# Designing a minibinder for a fungal N-terminal domain-containing protein from Mycena

Target sequence: MPVFALAYGSLGDILATAQLVAKIIIFLRSDHHSVECAETEKELKSLGTDLANLTLILVDDALQASPFALSVASRVKEEVRRCHLLLLRFFEKSSASSGLIHKLLWVASEERALAAFRMHVVERRAALGAVVAMMNSGMLLAVQDRVNQIGTNSQIRDAVQEGVSGLTQLLTMYQQQIVAALHRVPRGVTE

Starting binder: MEEIEKKRKSIEKKYDKAEKVLREIIKLFREVDDDDDDDDDELDELEEYLFRQLKIRKKIANLLL

Modelled complex:
């Protein structure tokens, strides 16, 4: 039962975090000439997609029957909270400096702060990829166990195999997105 | 019997909330993308993928009760 409570509560946190993503993207669109604003917007859109995919992870009852279910649910809650706090702190700082902030965001020190924020978003997305890897491992174990319990029921077997294919596609997508994000890091940010 | 019906209600409640969350997230993306038409096809594909996956996972959950 603690897995259900964690999953259900985390769905609200995911939505609240996605709302912050949208608010920050709208805020960043005040000037289309900044490369860093455009790159940060793209990273935030990708984070929003990750949050949607995490919603699928949280409701997957086949995985929640596995020995990894509590670990996955707990890790999702933790990573969503970390994303939320990162976004909230950035949005509050940006909102608190009213009137001058839209022009001050374009000075060199603000551009470095925005690049650092984007790198923190990249870090949170990599952590979400680790959660997807945990889910993939738990899904394989749950499929083996459920196939043994189900016997020859082809309707259930087909549905389970389709779900596993979706998880494989999700993991591949995260791996590709992480590689793409690494190629877009500005030189001044990379150590 | 009572345990199965309790589990069925729990599944329905969780998937209903997840569907609402996904619909709101897609709505947020469409509001953000109004100025950029190139992302509409990718957003349509994402929406179709997410709701197909949600349907499949709910079907599995109900079949395994």
């Amino acid at each position: 039962m603690p897995v259900f409570a964690l999953a259900y509560g985390s769905l609200g946190d995911i939505l609240a975090t996605a709302q912050l993503v949208a608010k920050i993207i709208i805020f960043l669109r005040s000037d289309h000439h900044s490369v860093e604003c455009a790159e940060t917007e793209k990273e935030l859109k990708s984070l929003g997609t990750d949050l949607a995919n995490l919603t699928l992870i949280l409701v997957d009852d086949a995985l929640q029957a596995s020995p990894f279910a509590l670990s996955v649910a707990s890790r999702v809650k933790e990573e969503v909270r970390r994303c939320h706090l990162l976004l909230l702190r950035f949005f509050e700082k940006s909102s608190a400096s009213s009137g001058l902030i839209h022009k001050l965001l374009w000075v060199a020190s603000e551009e470095r702060a925005l690049a650092a924020f984007r790198m923190h978003v990249v870090e949170r997305r990599a952590a979400l990829g680790a959660v997807v890897a945990m889910m993939n491992s738990g899904m394989l174990l749950a499929v083996q166990d459920r196939v043994n319990q189900i016997g020859t029921n082809s309707q259930i077997r087909d549905a389970v195999q389709e779900g596993v294919s979706g998880l494989t596609q999700l993991l591949t997508m995260y791996q590709q997105q992480i590689v793409a994000a690494l190629h877009r890091v500005p030189r001044g940010v990379t150590e | 019997m009572e345990e199965i019906e309790k589990k069925r209600k729990s599944i329905e409640k969780k998937y209903d909330k997840a569907e609402k969350v996904l619909r709101e997230i897609i709505k947020l993306f469409r509001e953000v993308d109004d100025d950029d038409d190139d992302d509409d096809d990718e957003l349509d594909e994402l929406e179709e993928y997410l709701f197909r996956q949600l349907k499949i996972r709910k079907k599995i959950a109900n079949l395994l009760l």

All structures and binding changes described here were computed, and none was measured in the lab.

## Round 1: I to M at position 11, L to R at 50, Q to L at 53, L to I at 63

With these mutations, the target was predicted to find the binder a looser partner. The binder's L50 had rested against target A52, N53 and L56, and its L63 against target I156; neither replacement held a steady contact. Those hydrophobic losses may have outweighed M11's closer packing on target D61. The starting binder remained the parent sequence.

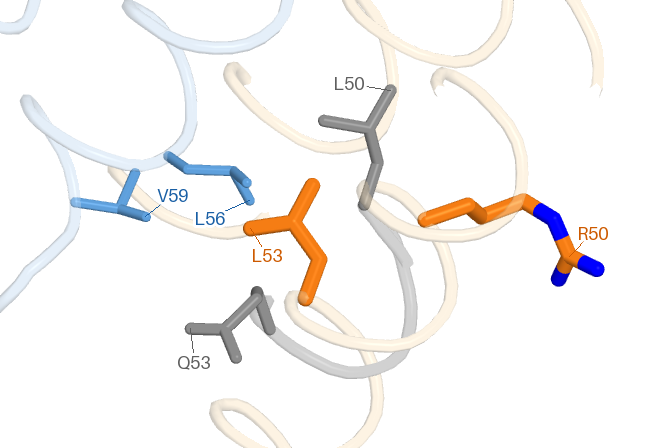
Q to L at 53 and L to R at 50 near target L56 and V59, with old side chains gray, new ones orange and target residues blue. Only one of the repeated predictions is pictured each time, with dashes for its possible hydrogen bonds; the text goes by what most predictions agree on, which may be fewer bonds.

## Round 2: Q to S at position 53

Relative to the parent sequence, predicted affinity was raised. Serine still touched target L56, while binder Y49 gained target L56 and Y174, and binder R52 reached target L170. The smaller side chain probably let the second helix settle closer, although the first lost some packing. S53 was carried forward.

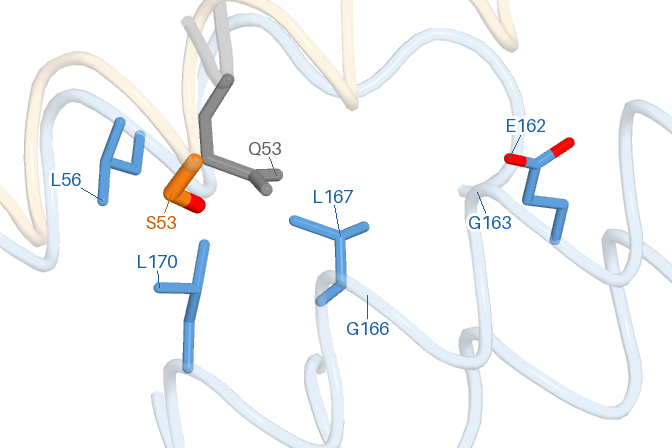
Q to S at 53, with target L56, L167 and L170.

## Round 3: I to T at position 60

In modelled binding, this variant was impaired. Isoleucine had lain against target G163 and V164; threonine instead touched target V160 and hydrogen-bonded to the backbone of A159. Glycine leaves a hollow on a helix, which the larger, nonpolar residue plausibly filled better.

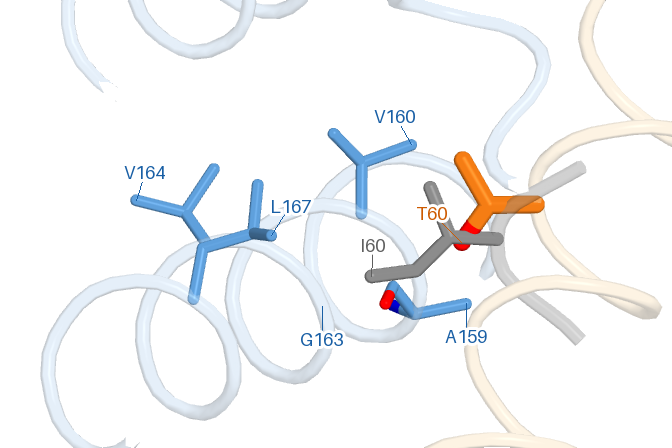
I to T at 60, with target A159, V160, G163 and V164.

## Round 4: E to P at position 24, F to L at 29, E to R at 45, L to Q at 54

The parent sequence was predicted to be the better binder by far. Binder E24, F29 and L54 had contacted target L15, G48 and L56, respectively, but the variant could not be placed reliably. Proline may have disrupted the first helix, though no mutation was tested alone.

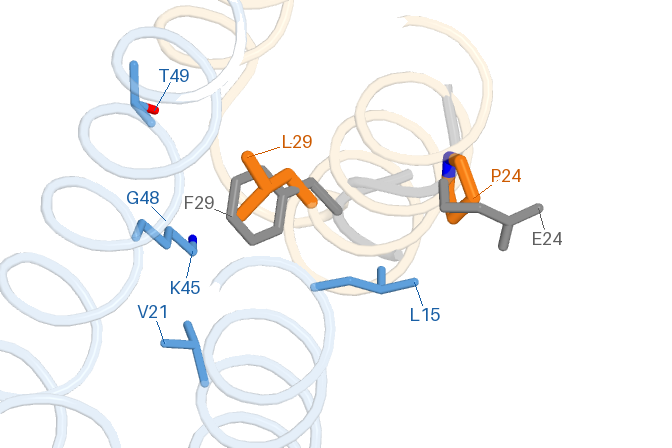
F to L at 29 and E to P at 24, with target L15, V21 and G48.

## Round 5: Y to F at position 15, K to T at 17, S to V at 53, I to V at 60

The target was expected to hold this variant far more loosely. Lacking a hydroxyl, binder F15 lost the hydrogen bond to the backbone of target V59, and the shorter V60 lost target G163 and V164. Binder T17 and V53 kept their partners, but the pose shifted.

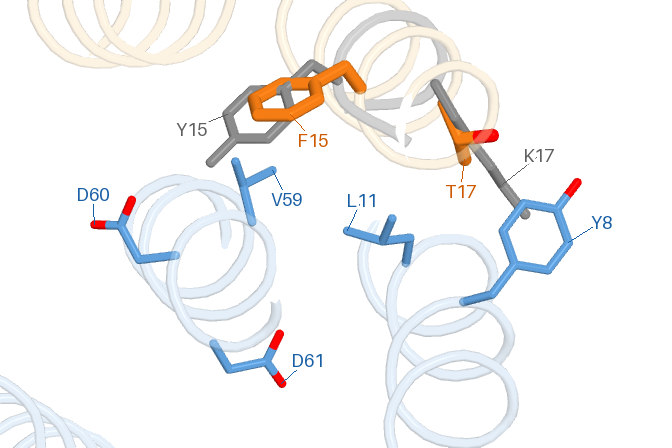
K to T at 17 and Y to F at 15, with target Y8, L11 and V59.

## Round 6: K to F at position 14, Y to H at 49, R to N at 57, L to M at 65

Computed affinity fell sharply. Binder F14 nestled among target F4, Y8 and L11, but salt bridges from binder 14 to target D61 and from binder 57 to target D60 vanished. Binder H49 also left the L170, L171 and Y174 patch that tyrosine had covered on the target. The new hydrophobic packing apparently could not repay these losses.

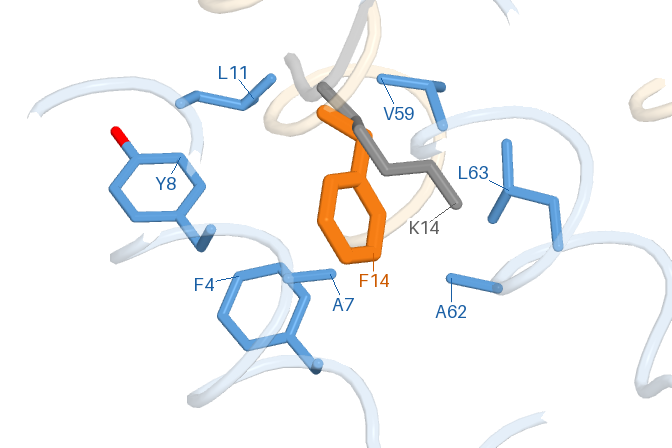
K to F at 14, with target F4, Y8, L11 and V59.

## Round 7: D to S at position 33, L to F at 46, A to P at 61, L to A at 63

Predicted binding was impaired. Neutral binder S33 gave up salt bridges to target R29 and K45, and A63 traded target A159 and V160 for I156. Binder F46 exchanged target Y174 for A52, while P61 may have strained its helix. Any of these could have contributed.

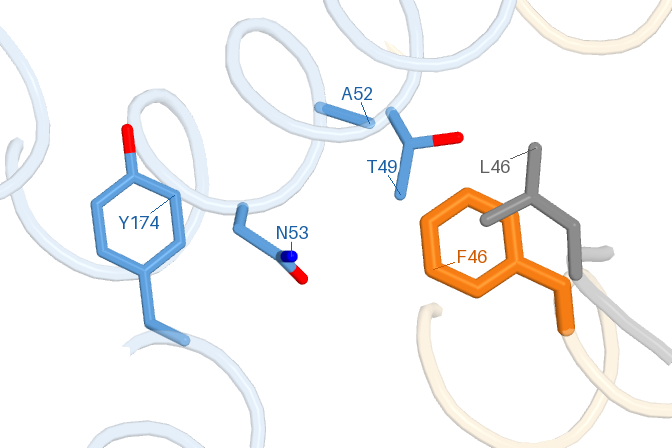
L to F at 46, with target T49, A52 and Y174.

## Round 8: D to A at position 16

The parent sequence was roughly matched in predicted binding. Neither side chain steadily touched the target, which probably explains the tolerance. The mutation was not kept.

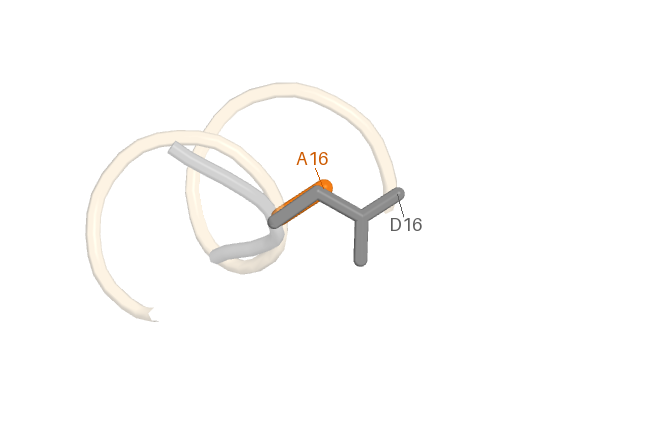
D to A at 16, with no target residue close enough to draw.

## Round 9: K to R at position 13

The target was predicted to find this an essentially unchanged partner. Lysine had only grazed target Y8, and arginine preserved the charge without making a lasting contact. The parent sequence retained K13.

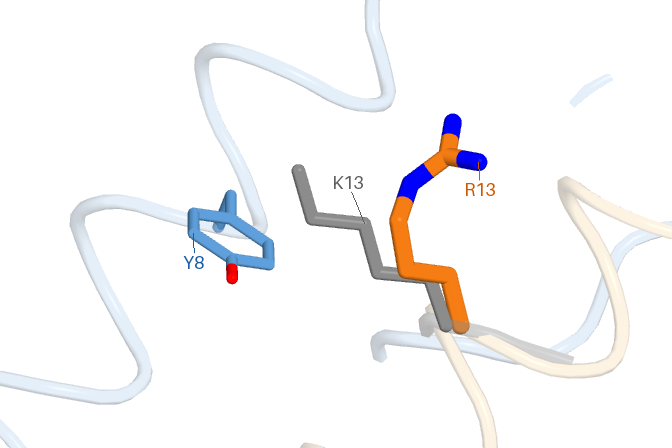
K to R at 13, with target Y8.

## Round 10: S to F at position 53

Modelled affinity was greatly lowered. Phenylalanine touched target V59 as well as L56, but the pose moved and binder Y49 lost target L170 and Y174. The ring probably wedged the second helix away, consistent with the earlier benefit of shrinking this residue.

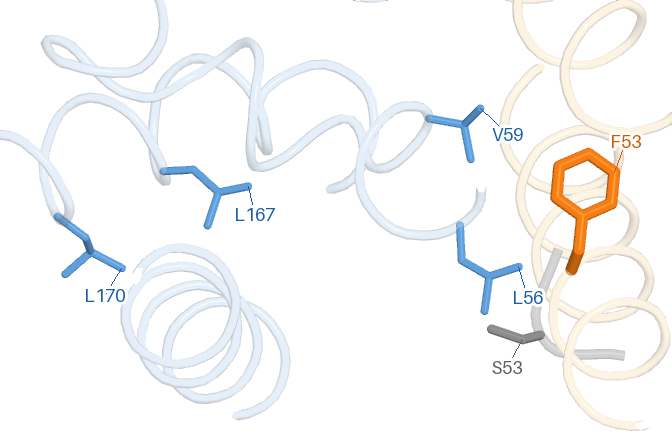
S to F at 53, with target L56, V59, L167 and L170.

## Round 11: L to Y at position 28

Binding-wise, this variant was predicted to be about the same. Leucine had met target A18, Q19 and A22; tyrosine met L15 and Q19. One set of contacts seemed as serviceable as the other, and the parent sequence stayed.

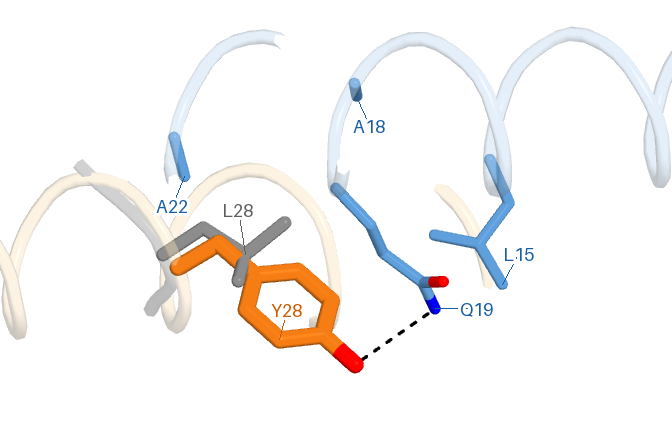
L to Y at 28, with target L15, A18, Q19 and A22.

## Round 12: Y to M at position 15, L to F at 50, S to R at 53, L to V at 64

The parent sequence was expected to bind far better. Binder M15 lost its hold on target V59, and V64 lost target R146 and V160. Binder F50 added target N53, while R53 returned bulk to a seemingly cramped site. The individual costs could not be separated.

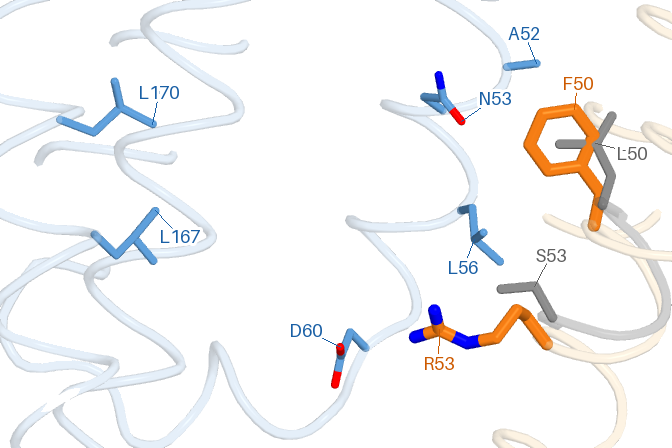
S to R at 53 and L to F at 50, with target A52, N53 and L56.

## Round 13: L to Q at position 22

The target's predicted grip on the binder hardly changed. Glutamine gave up packing on target A52 but stayed against T55 and hydrogen-bonded to it, perhaps an even trade. The mutation was not carried forward.

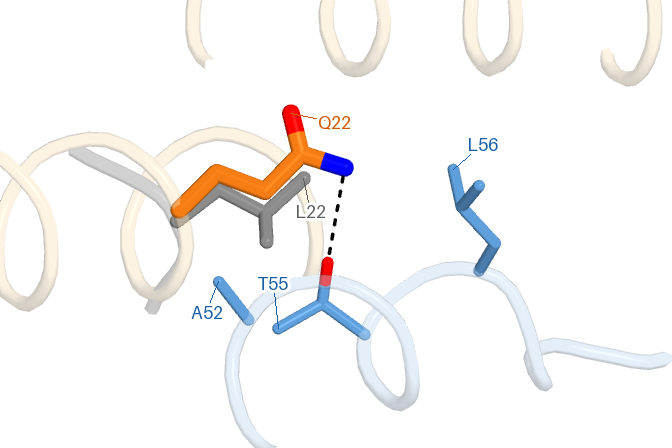
L to Q at 22, with target A52, T55 and L56.

## Round 14: K to R at position 14, L to A at 28, D to E at 39, I to L at 56

Computed affinity rose above that of the parent sequence. Binder R14 kept the salt bridge to target D61 and added packing on F4 and Q64. The longer binder E39 paired with target R29 as well as K45, despite nearing the like-charged E41. Binder A28 shed most of its contacts, and L56 kept target G166 and L167. Longer charged side chains may explain the gain, but none was tested alone. All four mutations were carried forward.

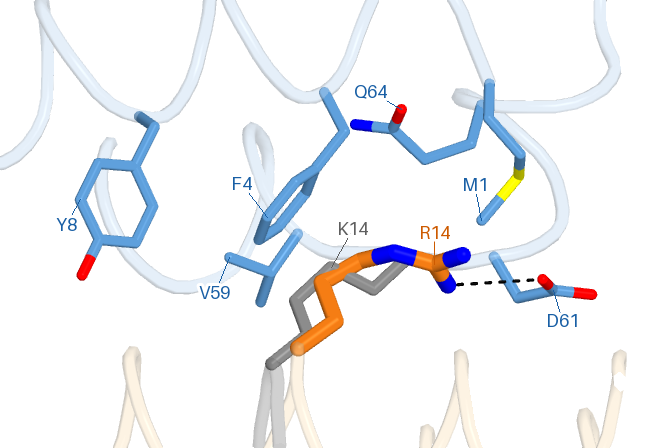
K to R at 14, with target F4, V59, D61 and Q64.

## Round 15: R to Y at position 14, L to P at 46, S to G at 53, L to F at 65

Predicted binding was severely impaired. Binder Y14 packed broadly around target F4, Y8 and L11 but forfeited the D61 salt bridge. Binder P46 left target T49, while G53 and F65 scarcely reached the target. Proline and glycine may also have destabilized the second helix.

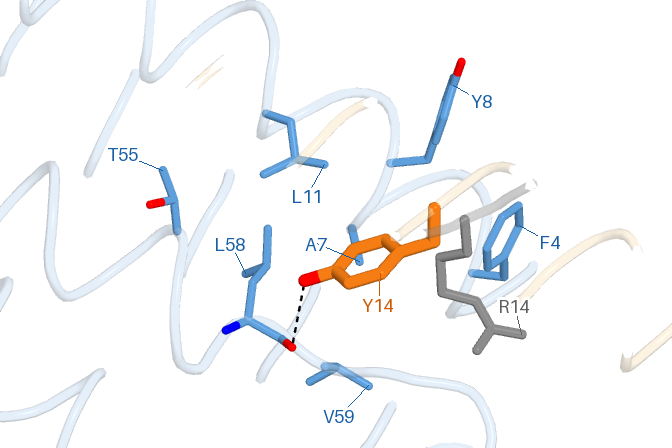
R to Y at 14, with target F4, Y8, L11 and V59.

## The final design

The best design overall came from round 14. It carried R14, A28, E39, S53 and L56, and was predicted to bind better than the start, with a confidently modelled interface.

Final sequence: MEEIEKKRKSIEKRYDKAEKVLREIIKAFREVDDDDDDEDDELDELEEYLFRSLKLRKKIANLLL

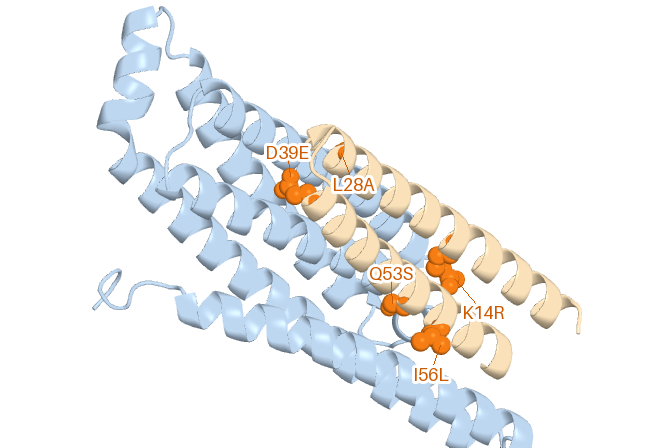
The final complex, with the target pale blue, the binder pale orange and side chains that differ from the start as orange spheres.

## What the target wants

The predictions favored two helices with broad hydrophobic contact. Binder L22, I25, F29 and V32 covered the target around A18, I25 and A52, while Y49, L56, I60, L63 and L64 lined its helix from A159 to Y174. The clearest preferences, from single mutations, were small serine over glutamine or phenylalanine at binder 53, and isoleucine over threonine at 60. Positions 13, 16, 22 and 28 tolerated the substitutions tried.

Less certainly, the models favored complementary charges: basic residues at binder 14 and 57 for target D61 and D60, and acidic ones at 33 and 39 for target R29 and K45. Binder Y15 supplied a hydrogen bond to the target backbone.

The predictions argued chiefly against bulk at binder 53 and threonine at 60. Aromatics at 14, shortened side chains at 63 or 64, and prolines within helices also looked worth avoiding, though these appeared only alongside other mutations.